This site poses a problem of mixed chemistry: its short helices and loops place acidic and basic side chains close together, among nonpolar patches and exposed backbone. A binder has to complement all of these at once. The target is a tautomerase cis-CaaD-like domain-containing protein from the Terrabacteria group, and the binder is an antibody Fv. Every structure and binding effect here is computed, not measured.

Target sequence: MPYYQFTVPTGGATLQHKREIAAAVTKVHSEVTGAPAAYVHCSFAEVPAGSIFVAGEPVDGPRMVGLIRDGRSAEVRGRLIHGIADAWCGLTGDAKESLAIFLHEVPGANVMEDGVILPESADDPGAVH

Starting design: VH: QVQLVQSGAEVKKPGASVKVSCKASGYTFIVDAINWVRQAPGQGLEWMGLIIPRNGNTNYAQKLQGRVTMTTDTSTSTAYMELRSLRSDDTAVYYCARQTEDGRDDYWGQGTLVTVSS VL: DIQMTQSPSSLSASVGDRVTITCKASQNIGYALGWYQQKPGKAPKRLIYSADNLQSGVPSRFSGSGSGTEFTLTISNLQPEDFATYYCQQSVGSSWTFGQGTKLEIK

Modelled complex:
Amino acid sequence: MPYYQFTVPTGGATLQHKREIAAAVTKVHSEVTGAPAAYVHCSFAEVPAGSIFVAGEPVDGPRMVGLIRDGRSAEVRGRLIHGIADAWCGLTGDAKESLAIFLHEVPGANVMEDGVILPESADDPGAVH
Amino acid sequence: QVQLVQSGAEVKKPGASVKVSCKASGYTFIVDAINWVRQAPGQGLEWMGLIIPRNGNTNYAQKLQGRVTMTTDTSTSTAYMELRSLRSDDTAVYYCARQTEDGRDDYWGQGTLVTVSS
Amino acid sequence: DIQMTQSPSSLSASVGDRVTITCKASQNIGYALGWYQQKPGKAPKRLIYSADNLQSGVPSRFSGSGSGTEFTLTISNLQPEDFATYYCQQSVGSSWTFGQGTKLEIK
């Protein structure tokens, strides 16, 4: 955990930079949160041009949904959003206004990785096992 | 509670190997990373590398590439660090440190003194 | 490799004082900086992660600030238990580099 899923129109610059964007998002996440880079998932879903709508009209800009651990502060979430947008736009040349980023917090009990349900984060020394 | 209990002090000769153990309890061992850090007498902290118990992936400090191996035994919740071709400047206290998957917490073992003397 | 330079290397202060320790990275590390406290014969203890996030159970008199290349640890209302060695630590790319340490001594 986390999981960053990109929905990207065919012919968009995001698809030409998948490896670089995945690497940059991984770097931003680990720097902002302190989490090991090895836990960061990224995926890219290509959709036909004209498949993304805003106000009932087609748009060309890609979207991203990020699933992150719950309990991070608003400041940390803001740093993630801004850092990902900056790195993403820096690689594609897209304007930030053409993108949308949606973060969703997920409890550990709703995540399985490598066959293991994640524990909830707990503050030590008051953690209950 | 979370505990990381390391193996006892060791005295080694140059050219030998040492394997330090770090037994974890009080959390789900395979979820979190284990880092190894050493501290020579009177010196600062030096990161040696990490292991992800879930998949065995490692990342070693470049200075130690070729001399260090980190492993885990998930059935005993134990991490291991082996340092080969020991030199006198490898004399240090060796720590294991749990880094939580979400990055919000860490926990350190008590340290293991390894003395390398001829 | 990223180099971390702390200043000062040592300082003396009295109980009740406010002290600051600075850490400079050789390149931009964003927020990827931790602060550790170590007492003689003990393992290090992390006080702050990601530049300014206080560890649970750490007193609010500790605070971190900064981003990019320059970072500060501030200890307000210094207590007897705060006399220790302090290390900054960068965590970019899942590798760690520690500063050389700052020894805080009682005056």
């Amino acid at each position: 955990m986390p999981y960053y899923q990109f929905t990207v129109p065919t012919g968009g610059a995001t698809l030409q930079h998948k490896r670089e964007i995945a690497a940059a998002v991984t770097k931003v996440h680990s720097e902002v949160t302190g989490a090991p880079a090895a836990y960061v998932h990224c995926s890219f879903a290509e959709v036909p041009a004209g498949s993304i709508f805003v106000a009932g009209e087609p748009v060309d800009g890609p979207r991203m949904v990020g699933l992150i651990r719950d309990g991070r502060s608003a400041e940390v979430r803001g740093r993630l959003i801004h850092g990902i947008a900056d790195a993403w736009c820096g690689l594609t040349g897209d304007a930030k206004e053409s993108l949308a980023i949606f973060l969703h917090e997920v409890p550990g009990a709703n995540v399985m990785e490598d066959g293991v349900i994640l524990p909830e984060s707990a503050d030590d020394p008051g953690a209950v096992h | 509670q979370v505990q990381l209990v390391q193996s006892g002090a060791e005295v080694k000769k140059p050219g030998a190997s040492v394997k330090v153990s770090c037994k974890a309890s009080g959390y789900t061992f395979i979820v979190d990373a284990i880092n190894w850090v050493r501290q020579a007498p009177g010196q600062g902290l030096e990161w040696m590398g990490l292991i992800i118990p879930r998949n065995g992936n490692t990342n070693y400090a470049q200075k130690l590439q070729g001399r260090v191996t980190m492993t885990t035994d998930t059935s005993t919740s134990t991490a291991y660090m082996e340092l080969r071709s020991l030199r006198s400047d490898d004399t240090a206290v060796y720590y294991c440190a749990r880094q939580t998957e979400d990055g919000r917490d860490d926990y350190w073992g008590q340290g293991t003194l390894v003395t390398v003397s001829s | 490799d990223i180099q971390m330079t702390q200043s000062p290397s040592s300082l003396s202060a009295s109980v009740g004082d406010r002290v600051t320790i600075t850490c400079k990275a050789s390149q931009n590390i964003g927020y990827a900086l931790g602060w550790y406290q170590q007492k003689p014969g003990k393992a290090p203890k992390r006080l702050i992660y990601s530049a300014d996030n206080l560890q649970s159970g750490v007193p609010s008199r500790f605070s971190g600030s900064g981003s990019g290349t320059e970072f500060t640890l501030t200890i307000s209302n210094l207590q007897p238990e705060d006399f220790a060695t302090y290390y900054c630590q960068q965590s970019v790319g899942s590798s760690w580099t520690f500063g050389q340490g700052t020894k805080l001594e009682i005056k």

Numbering runs sequentially along each chain. Binder residues are marked heavy-chain or light-chain.

## Round 1: Three edits in CDR-H3

Problem: Does the variant with heavy-chain R98Y, D102E and G103A outperform the starting design?

Solution: No, it is predicted to underperform badly, with no reliable bound structure. Originally, heavy-chain Asp102 rests against target Arg69 and hydrogen-bonds to Arg72 and Ser121, while heavy-chain Arg98 and Gly103 only graze the target. Larger side chains may distort the loop, but no single edit can be blamed.

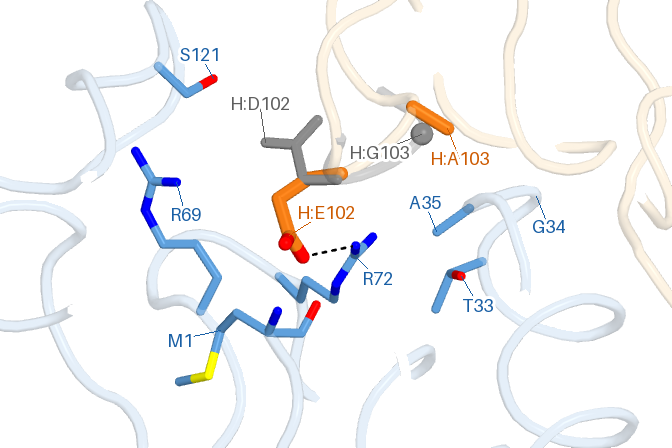
Heavy-chain D102E and G103A near target Gly34, Arg69, Arg72 and Ser121, with old side chains gray, new ones orange and target residues blue. Throughout, dashed lines are the polar contacts of just the one model drawn; a bond that most other predictions lack is treated as absent in the text.

## Round 2: Heavy-chain position 102

Problem: Is heavy-chain D102I worth synthesizing for tighter binding?

Solution: No, it is predicted to bind far worse, and its placement becomes uncertain. Isoleucine cannot keep the aspartate's hydrogen bond to target Ser121, and a branched hydrocarbon probably suits the neighboring Arg69 and Arg72 poorly.

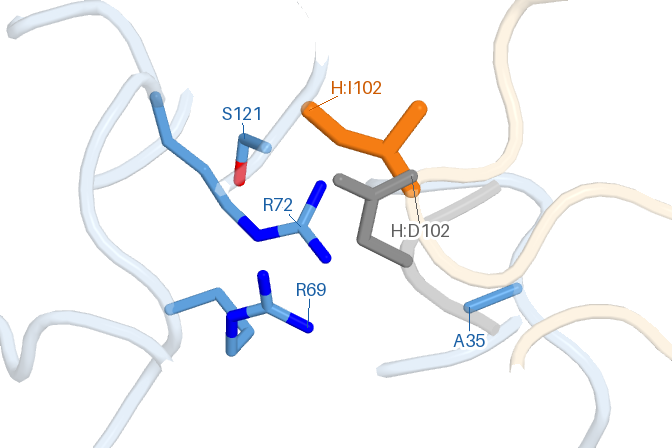
Heavy-chain D102I beside target Arg69, Arg72 and Ser121.

## Round 3: The light-chain framework

Problem: Good or bad for binding: light-chain Y49L?

Solution: Neither, by prediction. The tyrosine only brushes target Thr33, and leucine brushes Thr33 and Gly34, so little seems at stake. Elsewhere, light-chain Ser94 loses its hydrogen bond to target Ala37. The starting design stays.

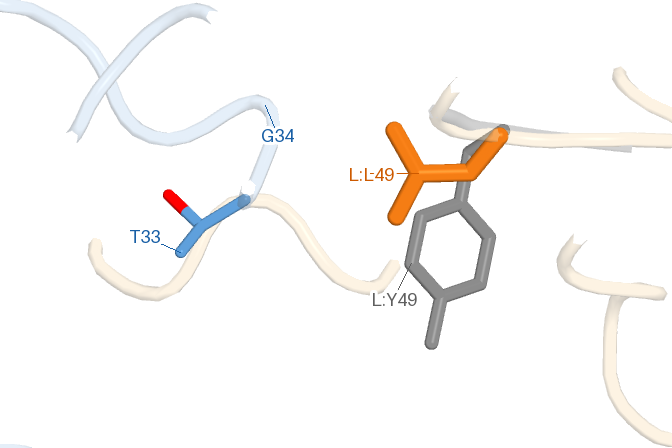
Light-chain Y49L beside target Thr33 and Gly34.

## Round 4: CDR-L2

Problem: Summarise the binding consequence of light-chain S50R.

Solution: Greatly reduced predicted binding, with no dependable model of the complex. The serine hydrogen-bonds to the backbone of target Val32 and Gly34, at the end of a helix. Arginine is probably too long for such a close approach.

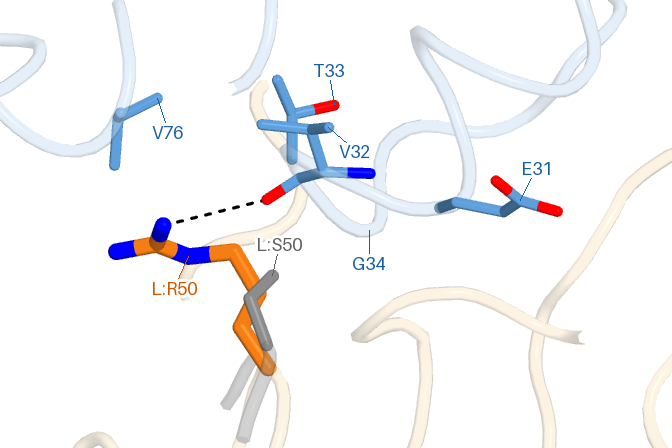
Light-chain S50R near target Val32, Thr33 and Gly34.

## Round 5: Heavy-chain position 101

Problem: True or false: heavy-chain E101Y would outperform the best design so far.

Solution: False, the two are predicted to roughly tie. The glutamate lies against target Tyr39 and forms a salt bridge with Arg69, but sits near the like-charged Glu113. Tyrosine packs against all of Tyr39, Arg69, Leu118 and Pro119, hydrogen-bonding to Arg69 and the Pro119 backbone. The salt bridge goes, as does the bond from heavy-chain Arg104 to target Ser121. Gains and losses apparently cancel, and the edit is dropped.

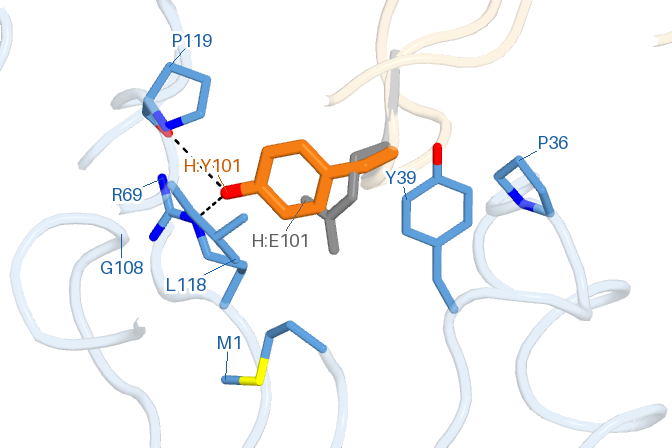
Heavy-chain E101Y among target Tyr39, Arg69, Leu118 and Pro119.

## Round 6: Two aromatic edits

Problem: Does heavy-chain R54Y with Q99W outperform the best design so far?

Solution: No, the pair is expected to do far worse and yields no trustworthy complex. Heavy-chain Arg54 forms salt bridges with target Glu113 and Asp114, which tyrosine cannot. Heavy-chain Gln99 hydrogen-bonds to the target Gly34 backbone and touches Pro36, where tryptophan may not fit. Either edit could be responsible.

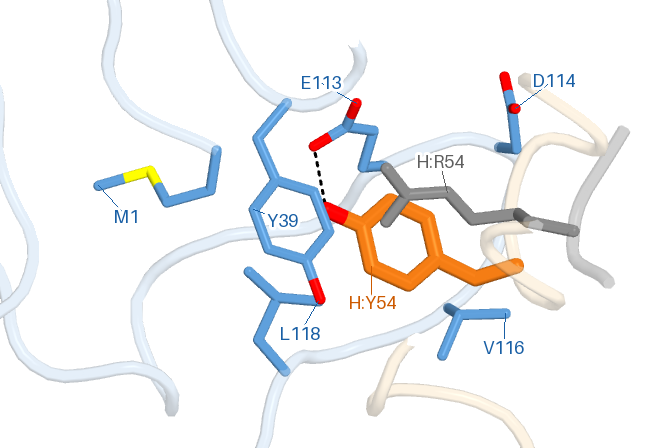
Heavy-chain R54Y near target Tyr39, Glu113 and Asp114.

## Round 7: Around target Tyr39

Problem: Is heavy-chain A33W with E101N worth making?

Solution: No, predicted binding is far worse, with no settled binding position. The backbone of heavy-chain Ala33 hydrogen-bonds to target Tyr39, and a large ring could obstruct that approach. Asparagine gives up the salt bridge to target Arg69, but round 5 tolerates that loss, which casts more suspicion on the tryptophan.

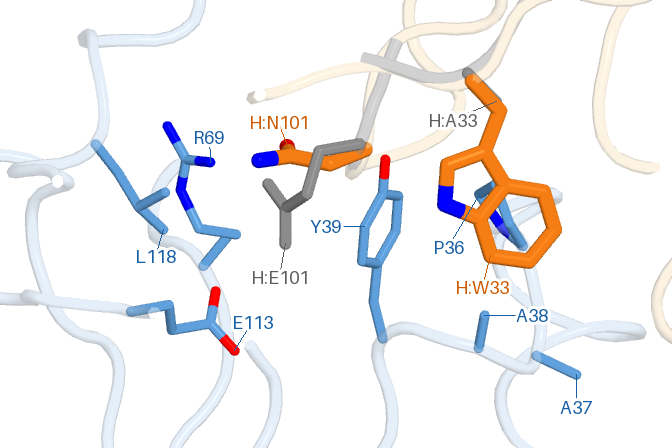
Heavy-chain E101N and A33W, laid onto the earlier design's pose, near target Tyr39, Arg69 and Glu113.

## Round 8: Heavy-chain position 104

Problem: Good or bad for binding: heavy-chain R104L?

Solution: Very bad in the prediction, which no longer places the binder reliably. Although close to the like-charged target Arg72, the arginine lies along Gly71 and hydrogen-bonds to Ser121 and the backbone of Asp70 and Gly71. Leucine presumably surrenders those bonds without offering enough packing in return.

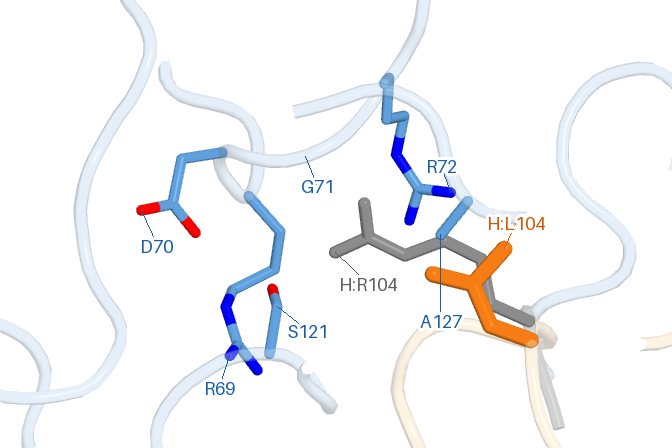
Heavy-chain R104L near target Asp70, Gly71, Arg72 and Ser121.

## Round 9: CDR-L3

Problem: What does light-chain S94D do to binding?

Solution: It greatly enhances predicted binding and gives the new best design so far. Serine hydrogen-bonds to the backbone of target Ala37; aspartate bonds to both Ala37 and Ala38 and packs against Pro36 and Ala37. These alanines begin a helix, where free backbone NH groups welcome a carboxylate, so helix capping is a likely explanation. Elsewhere, light-chain Ser50 gains a bond to the target Glu31 backbone, while light-chain Val92 loses contact with that residue.

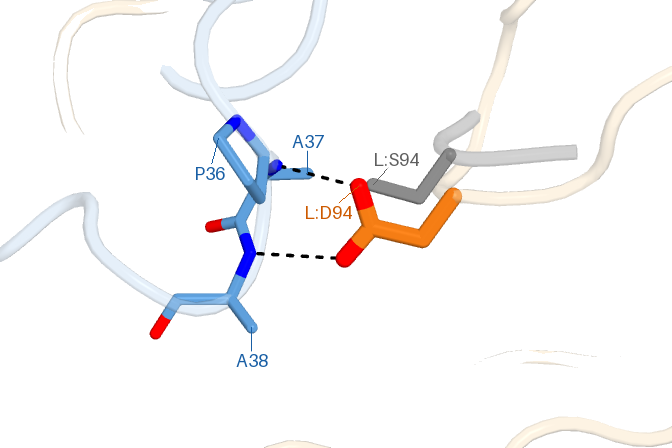
Light-chain S94D beside target Pro36, Ala37 and Ala38.

## Round 10: Two edits in CDR-H3

Problem: True or false: heavy-chain E101R with G103N would outperform the best design so far.

Solution: True, it is predicted to bind better, and both edits carry forward. Heavy-chain Arg101 trades the salt bridge with target Arg69 for one with Glu113, formerly a like-charged neighbor, and packs against Tyr39 and Leu118. Where glycine hardly reaches the target, heavy-chain Asn103 hydrogen-bonds to the Thr33 backbone and rests on Gly34 and Ala35. Both plausibly help, despite a few contacts lost elsewhere, but their shares are unknown.

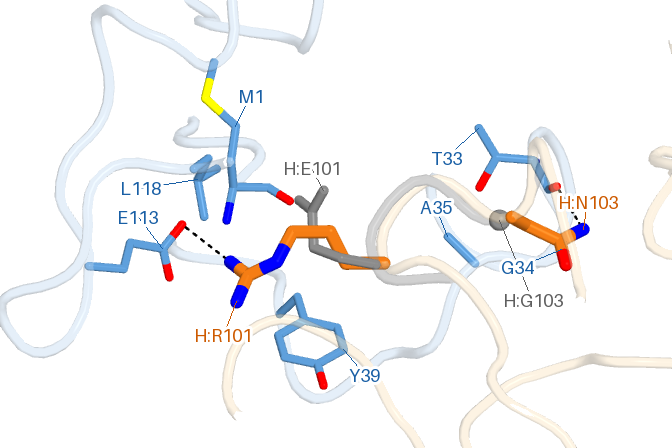
Heavy-chain E101R and G103N near target Thr33, Gly34, Tyr39, Glu113 and Leu118.

## Round 11: CDR-H1

Problem: Does heavy-chain T28I outperform the best design so far?

Solution: No, they are predicted to perform alike. Threonine and isoleucine both pack against target Val116, and the more hydrophobic side chain finds no new partner. Threonine stays.

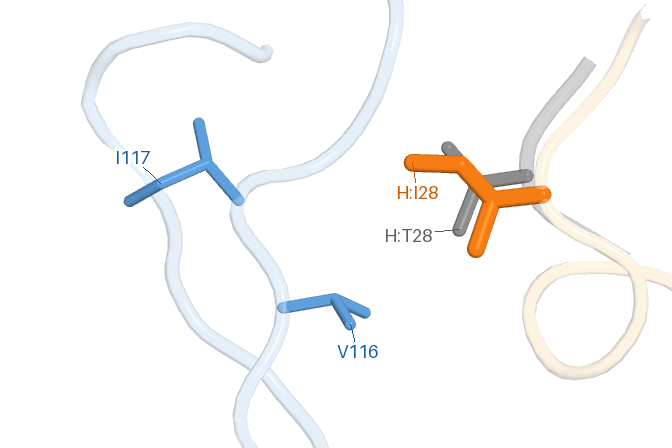
Heavy-chain T28I beside target Val116 and Ile117.

## Round 12: Heavy-chain positions 33 and 101

Problem: Is heavy-chain A33S with R101D worth synthesizing?

Solution: No, it is expected to bind worse. Heavy-chain Ser33 keeps the backbone hydrogen bond to target Tyr39. Heavy-chain Asp101 pairs with target Arg69, but loses the Leu118 contact and puts negative charge back beside Glu113. Together with round 10, this suggests that arginine suits the position better than an acid, though neither round isolates it.

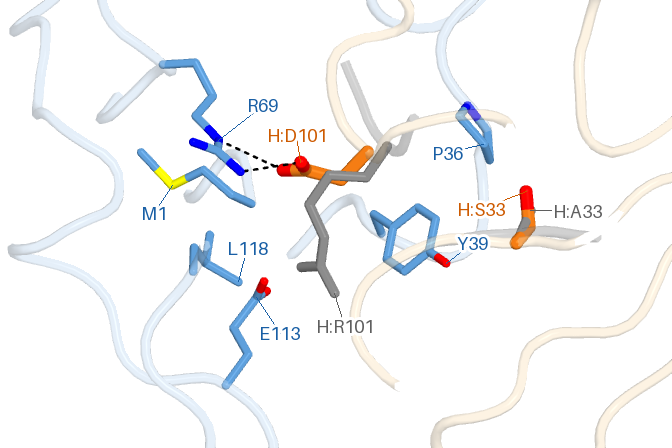
Heavy-chain R101D and A33S near target Tyr39, Arg69, Glu113 and Leu118.

## Round 13: Three hydrophobic edits

Problem: Good or bad for binding: heavy-chain T28I, R104F and D106V together?

Solution: Good, by prediction, and all three join the best design so far. Replacing heavy-chain Arg104 removes its backbone-directed hydrogen bonds and a salt bridge to target Asp124, but also positive charge near Arg69 and Arg72. Phenylalanine spreads across target Gly71, Arg72, Ser121, Gly126 and Ala127, and heavy-chain Tyr107 now meets target Pro125.

The flat ring may cover this surface as leucine could not, although round 8 uses an earlier design. It is the likeliest contributor, since T28I alone changes little and heavy-chain position 106 has no stable target contact before or after. An indirect effect of D106V remains possible.

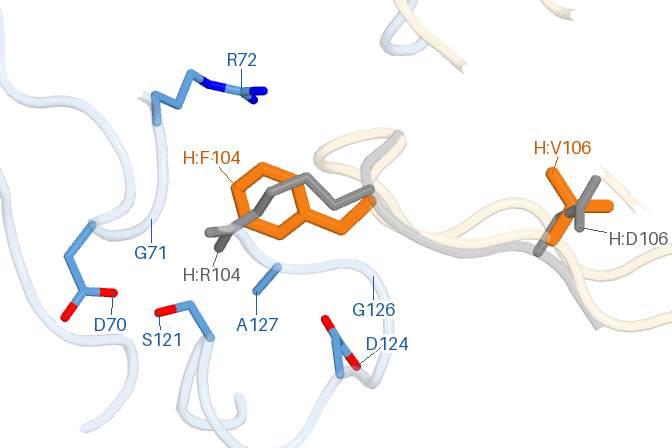
Heavy-chain R104F and D106V near target Gly71, Arg72, Ser121, Gly126 and Ala127.

## Round 14: CDR-H3 with CDR-L2

Problem: Summarise the binding consequence of heavy-chain T100G and N103L with light-chain D52G.

Solution: Sharply reduced predicted binding, without a credible bound arrangement. Leucine cannot keep the hydrogen bond from heavy-chain Asn103 to target Thr33, and light-chain Asp52 forfeits its salt bridge with target Arg79. Heavy-chain Thr100 makes only faint contact, but glycine may loosen its loop. These effects cannot be separated.

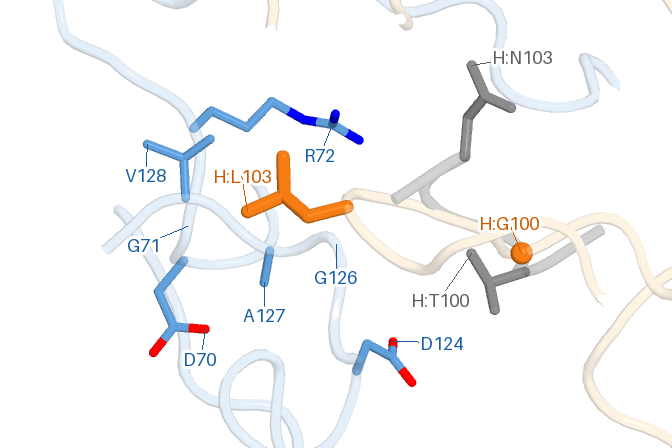
Heavy-chain N103L and T100G, laid onto the earlier design's pose, with target Asp70, Gly71, Arg72 and Asp124.

## Round 15: Histidine and aspartate

Problem: True or false: heavy-chain F104H with light-chain S50D would outperform the best design so far.

Solution: False, it is predicted to underperform. Histidine hydrogen-bonds to target Ser121 but packs only against Gly71. Light-chain Asp50 still touches target Thr33, while its hydrogen bond shifts from that residue's backbone to Gly34. Heavy-chain Asp102 also trades its salt bridge with target Arg69 for a bond to Ser121. Reduced packing is a plausible cause, though S50D may contribute.

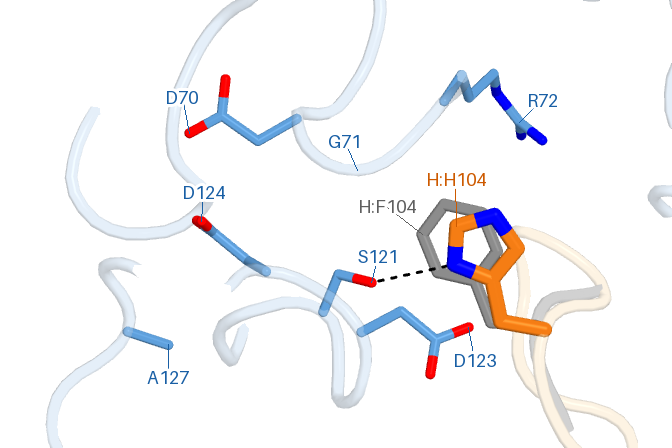
Heavy-chain F104H near target Gly71, Arg72, Ser121 and Ala127.

## Round 16: Three polar edits

Problem: Does heavy-chain R54H and F104Q with light-chain S91N outperform the best design so far?

Solution: No, predicted binding is worse. Heavy-chain His54 replaces the salt bridge to target Asp114 with a hydrogen bond, although heavy-chain Arg101 picks up that charge pairing. Heavy-chain Gln104 bonds to the target Asp70 backbone but packs only on Gly71. Light-chain Asn91 keeps serine's contacts with target Gly34, while its neighbors lose contacts with target Ser30 and Glu31. As in round 15, losing phenylalanine accompanies the decline without being proven its cause.

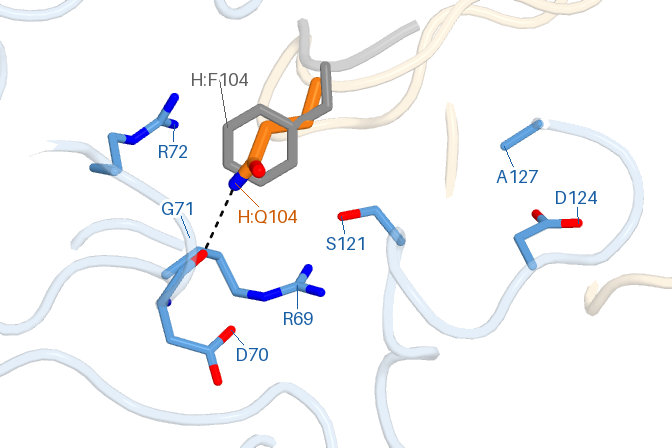
Heavy-chain F104Q near target Asp70, Gly71, Arg72 and Ser121.

## What the predictions favor

The overall best comes from round 13 and carries light-chain S94D and heavy-chain T28I, E101R, G103N, R104F and D106V. Its interface is confidently modelled, and it is predicted to bind far better than the start.

Final design: VH: QVQLVQSGAEVKKPGASVKVSCKASGYIFIVDAINWVRQAPGQGLEWMGLIIPRNGNTNYAQKLQGRVTMTTDTSTSTAYMELRSLRSDDTAVYYCARQTRDNFDVYWGQGTLVTVSS VL: DIQMTQSPSSLSASVGDRVTITCKASQNIGYALGWYQQKPGKAPKRLIYSADNLQSGVPSRFSGSGSGTEFTLTISNLQPEDFATYYCQQSVGDSWTFGQGTKLEIK

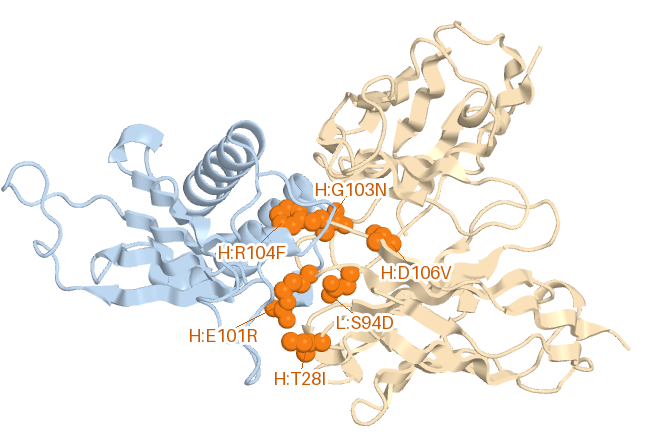
The final complex, with the target pale blue, the binder pale orange and side chains that differ from the start as orange spheres.

The predictions favor short polar side chains against the target's exposed backbone from Thr33 to Ala38. The clearest case is light-chain Asp94 at the start of the helix; light-chain Ser50 and heavy-chain Gln99 and Asn103 follow the same theme.

They also favor charges matched locally: heavy-chain Arg54 and Arg101 facing target Asp114 and Glu113, heavy-chain Asp102 facing target Arg69, and light-chain Asp52 facing target Arg79. A broad aromatic ring at heavy-chain 104 appears to suit the surface around target Gly71 and Ala127. Much of this evidence comes from combined edits.

The predictions argue against isoleucine at heavy-chain 102, arginine at light-chain 50 and leucine at heavy-chain 104. Less certainly, they disfavor tryptophan at heavy-chain 33 or 99, an acid at 101 and histidine or glutamine at 104. Extra hydrophobicity beside target Val116 earns little on its own.